# A minibinder against a Clostridium MobA-like protein

The target is a MobA-like NTP transferase domain-containing protein from Clostridium.

Target sequence: MSVDGIVLAAGLSSRVGRYKLALDIQGKTVIERCIESMYDICSNVIVVGGHNYNLLQDILKPYAKVKMILNENYLEGMFSSVKKGLYQVKGDKFFLTPADYPLIKKDTYIKMLSTNSDIVIPTYKNIKGHPVLIKRNIINNILSEEYVSLREFINKHGFSTLCIEDQGILLDIDTDQDYIDILNRAKFY

Starting binder: SKEELLKKLKEQSPDFAKAYEELKKKGVNAEELADIVADAVENFADGEIVLDKFEKEFKKLVGDKLTEKEFEKYADILRKAIKRYIGFF

Predicted structure:
Amino acid sequence: MSVDGIVLAAGLSSRVGRYKLALDIQGKTVIERCIESMYDICSNVIVVGGHNYNLLQDILKPYAKVKMILNENYLEGMFSSVKKGLYQVKGDKFFLTPADYPLIKKDTYIKMLSTNSDIVIPTYKNIKGHPVLIKRNIINNILSEEYVSLREFINKHGFSTLCIEDQGILLDIDTDQDYIDILNRAKFY
Amino acid sequence: SKEELLKKLKEQSPDFAKAYEELKKKGVNAEELADIVADAVENFADGEIVLDKFEKEFKKLVGDKLTEKEFEKYADILRKAIKRYIGFF
Repeated sequence: MSVDGIVLAAGLSSRVGRYKLALDIQGKTVIERCIESMYDICSNVIVVGGHNYNLLQDILKPYAKVKMILNENYLEGMFSSVKKGLYQVKGDKFFLTPADYPLIKKDTYIKMLSTNSDIVIPTYKNIKGHPVLIKRNIINNILSEEYVSLREFINKHGFSTLCIEDQGILLDIDTDQDYIDILNRAKFY
Repeated sequence: SKEELLKKLKEQSPDFAKAYEELKKKGVNAEELADIVADAVENFADGEIVLDKFEKEFKKLVGDKLTEKEFEKYADILRKAIKRYIGFF
């Protein structure tokens, strides 16, 4: 069984003074930490970029299993980026996460792979987080049906949850304060 | 429905639940707040675009009822709850 990763990196970073995916956390950028948590587990990591595609391409150049793709329509929304990534999946399953989750533990990815549901969503203290694990065989249903969002599809299709002891599944960077909080937490990762 | 959505958001985010009640007490129209939250959740645009649009609508809704510091605090709480909810996939 093989697994791929889809990392959504088309966001604009409007609430952070700098491009958030390139911010440093103890010697690695936000996006590098996000990818490195899944990297050894995945056969391929598909990174869907937008506004800052060229910068991310430079950062991610050393990662042989990373495939960068550009979503020219990144302003149309997250689902357009998801769809671009879905066309690249070759694994039997795939993880899906926004790139601004730098603290998800590798063990979380390992534990999720022990499940056998079509769609698995991790929870921490009953709060749903990322990544989401999806079986490849339902990609055609996502792409062939007219849904306005992946959330609409997931709720119609059904999903299972997995309780995870990893607060990192909830810890994204949206503001400068989030980045400071992440820096402080990274001391213990 | 909006009521079911608000219930789910409040269950998923205690900070959202507290902020929602505090905003009501500060005179922010609860029905209109629920409308812009629902619009954000049902929007299929990019997550940051959705949250930025929500924040602009929230700014219009609150007007002068909040200080700049209060606005930033509540906007952050509401954005994070919405982001977490729409990032569910």

All structures and binding effects described here come from computation, not experiment.

## Helix 5 and the binder's loops

The first mutant, R84H, scores far above the starting design and becomes the running best. In the binder's helix 5, Arg84 rests against target Ile127, whereas His84 hydrogen-bonds to the backbone of target Leu170. The binder also shifts, and the backbone of its Asn43 and Phe44 gains hydrogen bonds to target Arg151 and Ser149, while its helix 4 loses some polar contacts. The benefit may owe more to this repositioning than to the histidine's own bond.

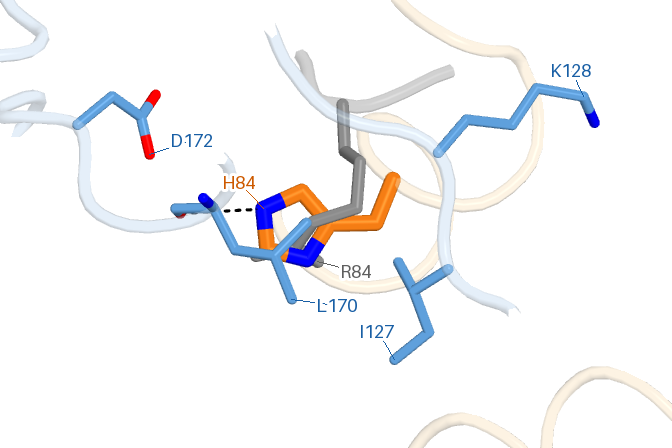
R84H, with the old side chain in gray, the new one in orange, and target Ile127, Lys128, Leu170 and Asp172 in blue. Only one of the repeated predictions is pictured each time, with dashes for its possible hydrogen bonds; the discussion ignores those that don't recur across predictions.

F44Q+D46L+H84W is predicted to be severely damaging, and is set aside. No reliable placement emerges for this mutant, so its contacts are unknown. In the running best, the binder's loop residue Asp46 hydrogen-bonds to the backbone of target Met78 and Phe79, which a leucine side chain cannot do. That is a plausible cause, although the other swaps may share the blame.

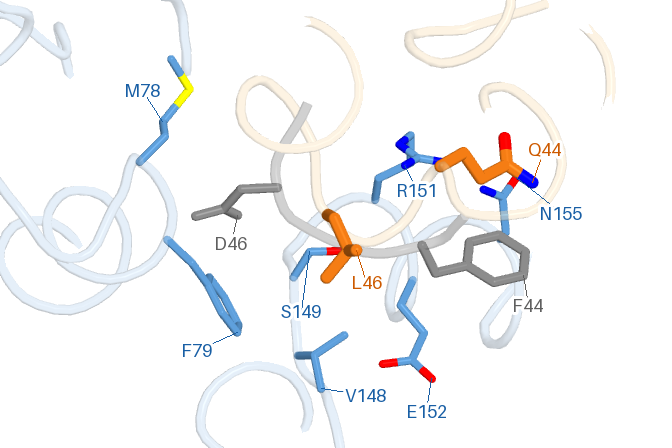
F44Q+D46L laid onto the earlier design's pose, near target Met78, Phe79, Ser149 and Glu152.

F44R+E48R+R79K scores about level with the running best, which stays unchanged. Binder Arg44 keeps the backbone hydrogen bond to target Ser149 and adds a salt bridge to target Glu152. Binder Arg48 and Lys79 pair with target Asp100 and Asp174, respectively. However, Arg48 also approaches the target's positive Lys20, and salt bridges elsewhere disappear, so gains and losses may cancel.

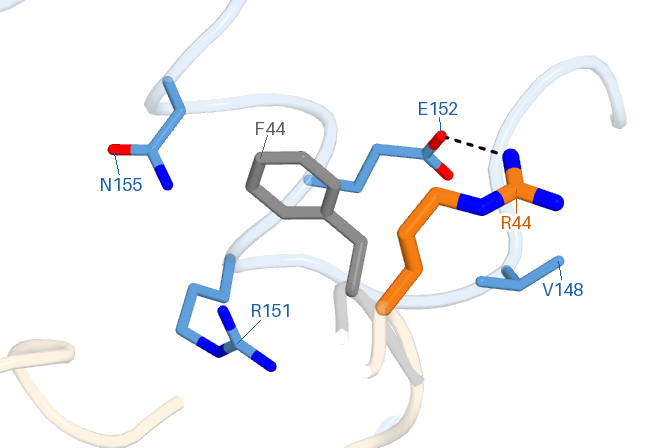
F44R beside target Val148, Arg151, Glu152 and Asn155.

N43Q+R79S+F89L is computed to be highly unfavorable. Binder Gln43 preserves the backbone bond to target Arg151, but Ser79 gives up the arginine's contact with target Arg15. At the binder's C-terminus, Phe89 lies against target His130 and Val132, while the smaller Leu89 meets target Met78 instead. Losing the aromatic ring may be costly, though its effect is not isolated here.

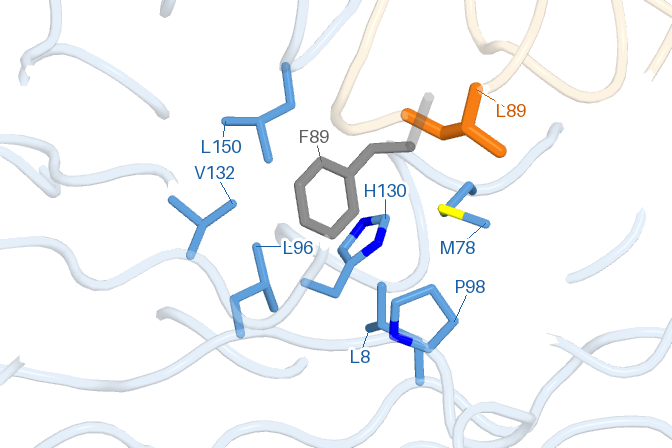
F89L among target Leu8, Met78, Leu96, His130 and Val132.

The mutant A45S+D46N+F89W scores far below the running best. Its bound arrangement is too uncertain to interpret, leaving only the old contacts as clues. The swaps alter binder Ala45, whose backbone bonds to target Arg151, remove the charge of binder Asp46, and enlarge the ring beside target His130 and Val132. Any of these could spoil the fit.

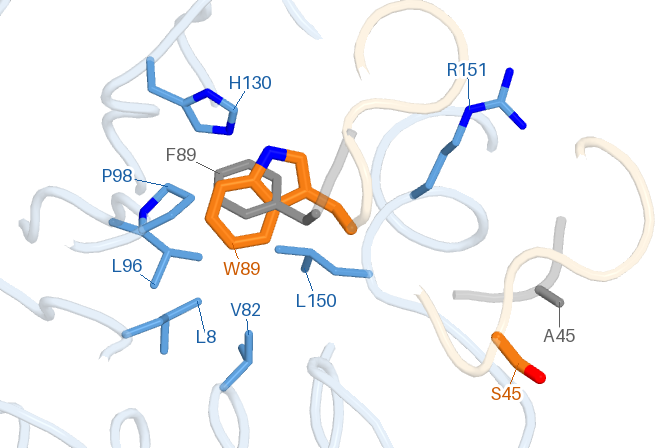
A45S+F89W with target Leu8, Leu96, His130, Leu150 and Arg151.

## Helices 3 and 1

V37L is predicted to be damaging. Neither valine nor leucine at this position in the binder's helix 3 makes a lasting contact with the target. Even so, the binder moves, and its Asn43 and Phe44 lose their backbone bonds to target Arg151 and Ser149. The larger side chain may act indirectly, by changing how the binder packs internally.

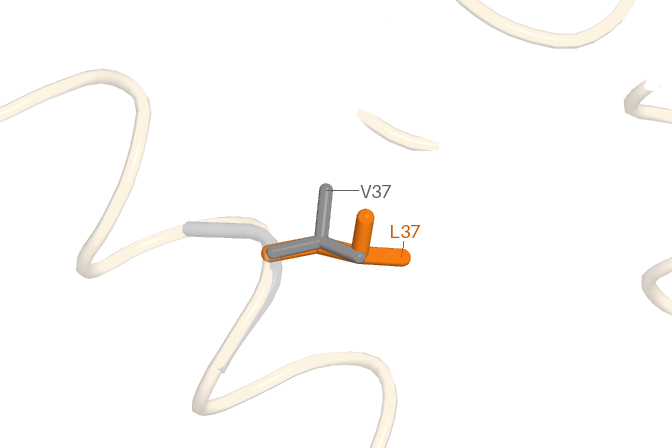
V37L, with the old binder laid onto the new pose and no target residue near enough to draw.

With Q12R, the design scores below the running best. Gln12, in the binder's helix 1, sits against target Ile127, whereas arginine only grazes that residue and neighboring Asn126. A longer, charged side chain seems a poorer partner for this nonpolar spot.

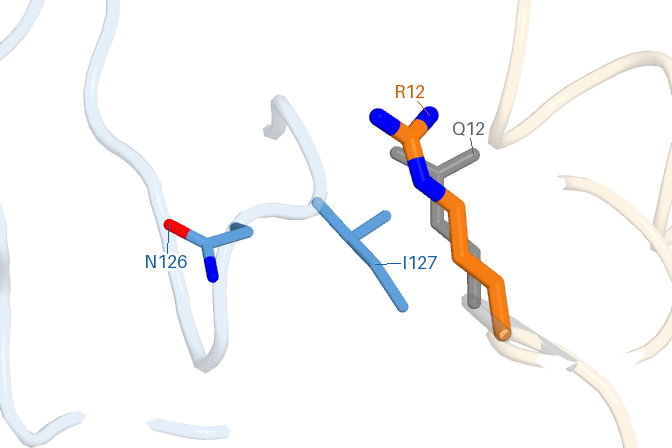
Q12R next to target Asn126 and Ile127.

## The central loop and the C-terminal tail

F44L+D76N+F88S is computed to be highly favorable, and these swaps join R84H in the running best. In the binder's central loop, Leu44 keeps the phenylalanine's contacts with target Ser149 and Glu152. Binder Asn76 loses the aspartate's salt bridge to target Arg15, which now pairs with binder Asp52.

In the tail, Ser88 trades the old ring's contact with target Met78 for a hydrogen bond to the backbone of target Gly129, and lies against target His130. Binder Phe89 now reaches target Leu8, and binder Arg79 pairs with target Asp174. A smaller neighbor may let Phe89 settle deeper, but no single swap can take the credit.

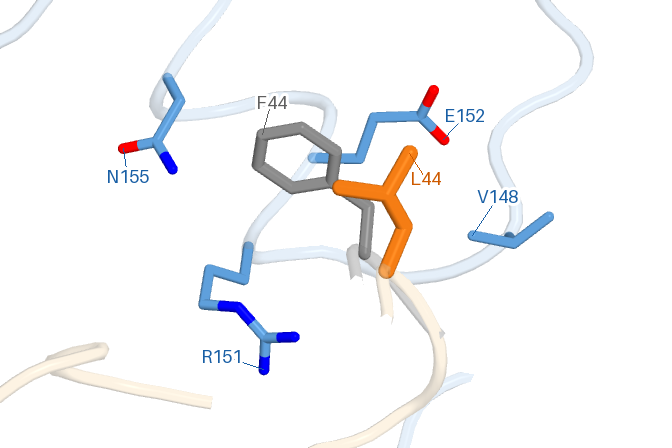
F44L alongside target Val148, Arg151, Glu152 and Asn155.

S88P is predicted to be advantageous and is carried forward. The serine's hydrogen bond to target Gly129 goes, and proline instead nestles against target Ile121, Lys128, His130 and Val132. Its compact nonpolar ring probably suits this partly hydrophobic surface, and its restricted backbone may also steady the tail.

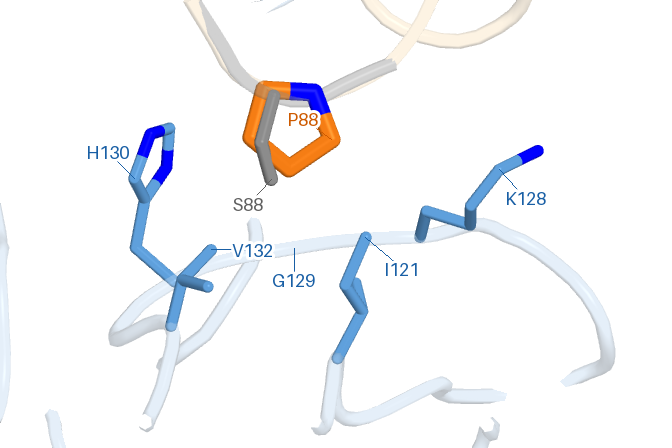
S88P with target Ile121, Lys128, Gly129, His130 and Val132.

F89Y is predicted to be tolerated, with no clear gain, so phenylalanine stays. Binder Phe89 now occupies a largely hydrophobic pocket formed by target Leu8, Met78, Leu96, Pro98, His130, Val132 and Leu150. Tyrosine keeps these contacts and adds hydrogen bonds, including to target His130 and the backbone of target Leu96 and Thr97. Burying a hydroxyl means stripping away its water, and the new bonds may merely repay that cost.

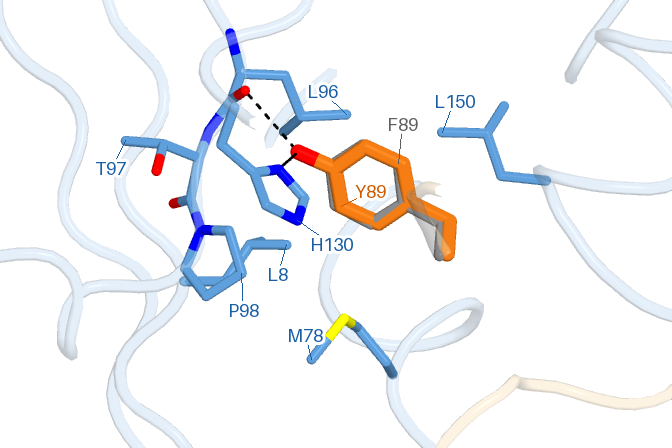
F89Y surrounded by target Leu8, Met78, Leu96, Thr97, Pro98, His130 and Leu150.

## The target-facing side of helix 5

R79W scores below the running best. Binder Arg79 sits close to the like-charged target Arg15, but also forms a salt bridge with target Asp174. Tryptophan only brushes that aspartate, and new contacts from the binder's helix 4 apparently do not compensate. The charge pair seems worth more than relief from the nearby repulsion.

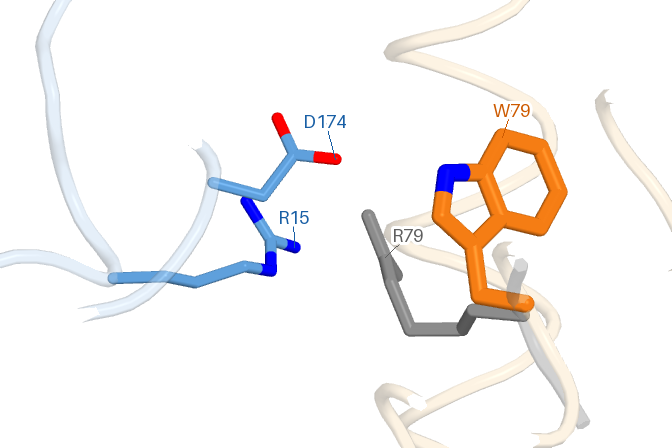
R79W near target Arg15 and Asp174.

One helical turn along, K83H is computed to be roughly neutral and is not adopted. Binder Lys83 forms a salt bridge with target Asp172, while histidine makes only glancing contact with target Tyr101, His130 and Asp172. Binder Glu48 gains a bond to the backbone of target Met78, and binder Glu55 pairs with target Arg15, which may offset the loss.

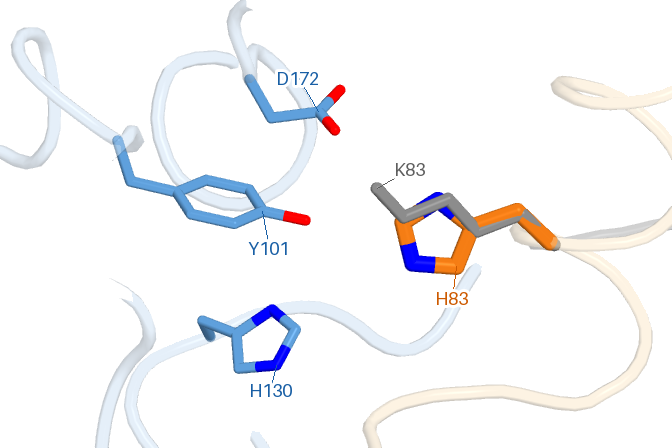
K83H facing target Tyr101, His130 and Asp172.

H84F scores about the same as the running best, which keeps its histidine. By this stage, binder His84 leans on target Ile127 and no longer shows its hydrogen bond to target Leu170. Phenylalanine touches both residues, while binder Lys80 loses its salt bridge to target Asp172. This suggests that a modest ring is enough here, even without a side-chain hydrogen bond.

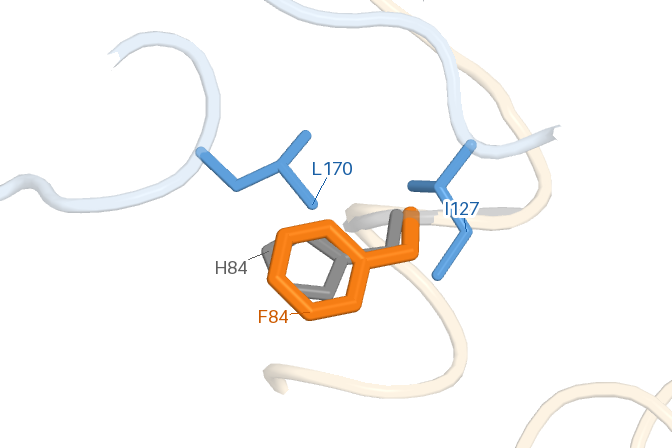
H84F beside target Ile127 and Leu170.

## Around binder Asp46 and Pro88

D46H is computed to be strongly unfavorable. Binder Asp46 tucks against target Met78 and Phe79 and hydrogen-bonds to their backbone, whereas histidine merely skims target Val148. The disruption spreads along the loop, as binder Asn43 and Ala45 lose their backbone bonds to target Arg151. A small carboxylate is well suited to accepting bonds from backbone NH groups, and this lone swap suggests that it anchors the whole loop.

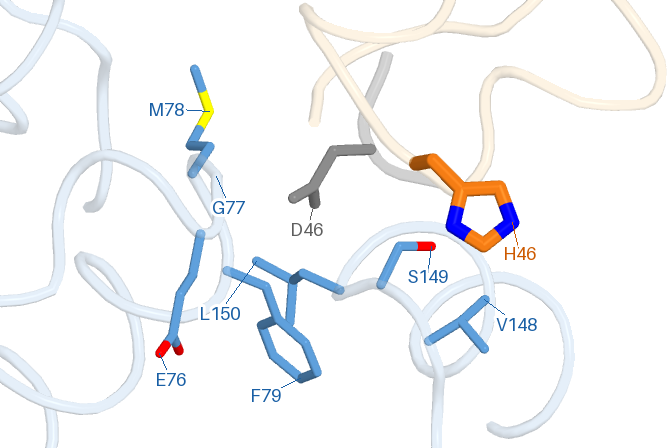
D46H with target Gly77, Met78, Phe79, Val148 and Ser149.

H84Q+P88S+F89Y scores far below the running best. Binder Gln84 still contacts target Ile127, but Ser88 replaces the proline's broad packing with hydrogen bonds to target His130. Binder Tyr89 loses touch with target Leu8, Met78, Leu96 and Pro98, lying toward target Ile121 and Ile154 instead. Tyrosine stays in the pocket when introduced alone, so its seating probably depends on the surrounding binder residues.

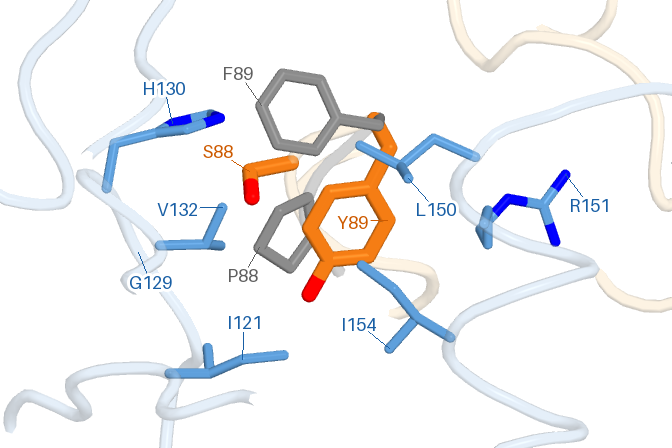
P88S+F89Y among target Ile121, His130, Val132, Leu150 and Ile154.

D46L+G47S+K80Q is predicted to be very damaging. Binder Leu46 still touches target Met78 and Phe79 but lacks the hydrogen bonds to their backbone. Binder Ser47, like the glycine it replaces, hardly meets target Arg151, and Gln80 forfeits the lysine's salt bridges to target Asp172 and Asp178. The lost polar contacts are the likely cause, though the shares of positions 46 and 80 cannot be separated.

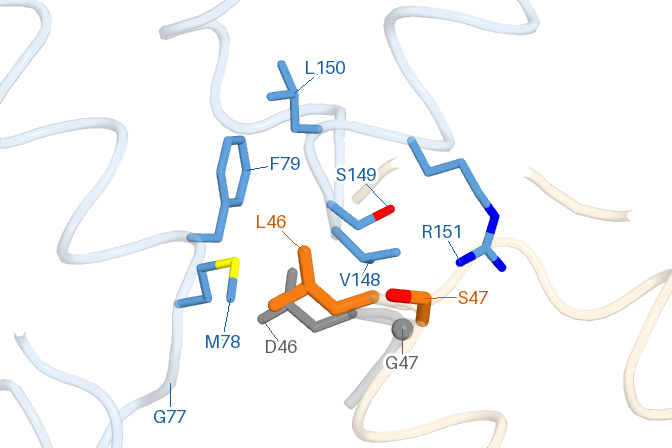
D46L+G47S near target Met78, Phe79, Ser149 and Arg151.

## The whole interface

The best design overall is the one obtained with S88P. It differs from the start by F44L+D76N+R84H+F88P, scores far above it, and has a confidently predicted interface.

Final binder: SKEELLKKLKEQSPDFAKAYEELKKKGVNAEELADIVADAVENLADGEIVLDKFEKEFKKLVGDKLTEKEFEKYANILRKAIKHYIGPF

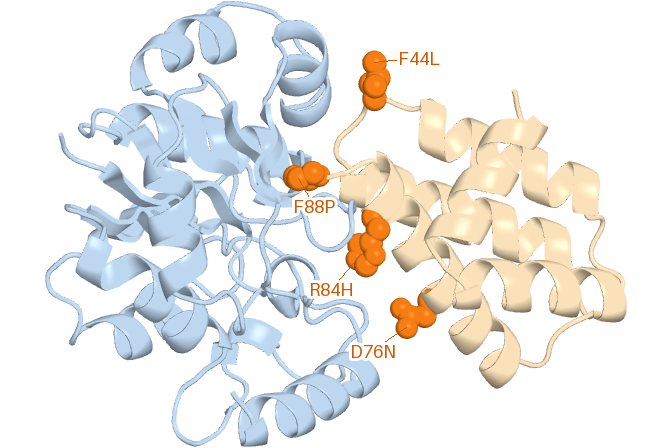
The final complex, with the target in pale blue, the binder in pale orange, and side chains that differ from the start as orange spheres.

The predictions favor a binder anchored through its central loop and its tail. In the loop, they favor aspartate at position 46 to engage the backbone of target Met78 and Phe79. Binder positions 43 to 45 bond to target Ser149 and Arg151 through their own backbone, which may explain why position 44 can hold phenylalanine, leucine or arginine. In the tail, they favor proline at 88, followed by phenylalanine at 89 to fill the hydrophobic pocket, with tyrosine comparable when the rest is unchanged.

Along helix 5, the predictions favor positive side chains at 79 and probably 80, facing target Asp172, Asp174 and Asp178. Position 83 accepts lysine or histidine, and position 84 suits histidine or phenylalanine against target Ile127. They argue against replacing binder Asp46, and against tryptophan at 79, arginine at 12 or 84, and leucine at 37. Extra hydrogen bonds or salt bridges do not by themselves ensure stronger predicted binding.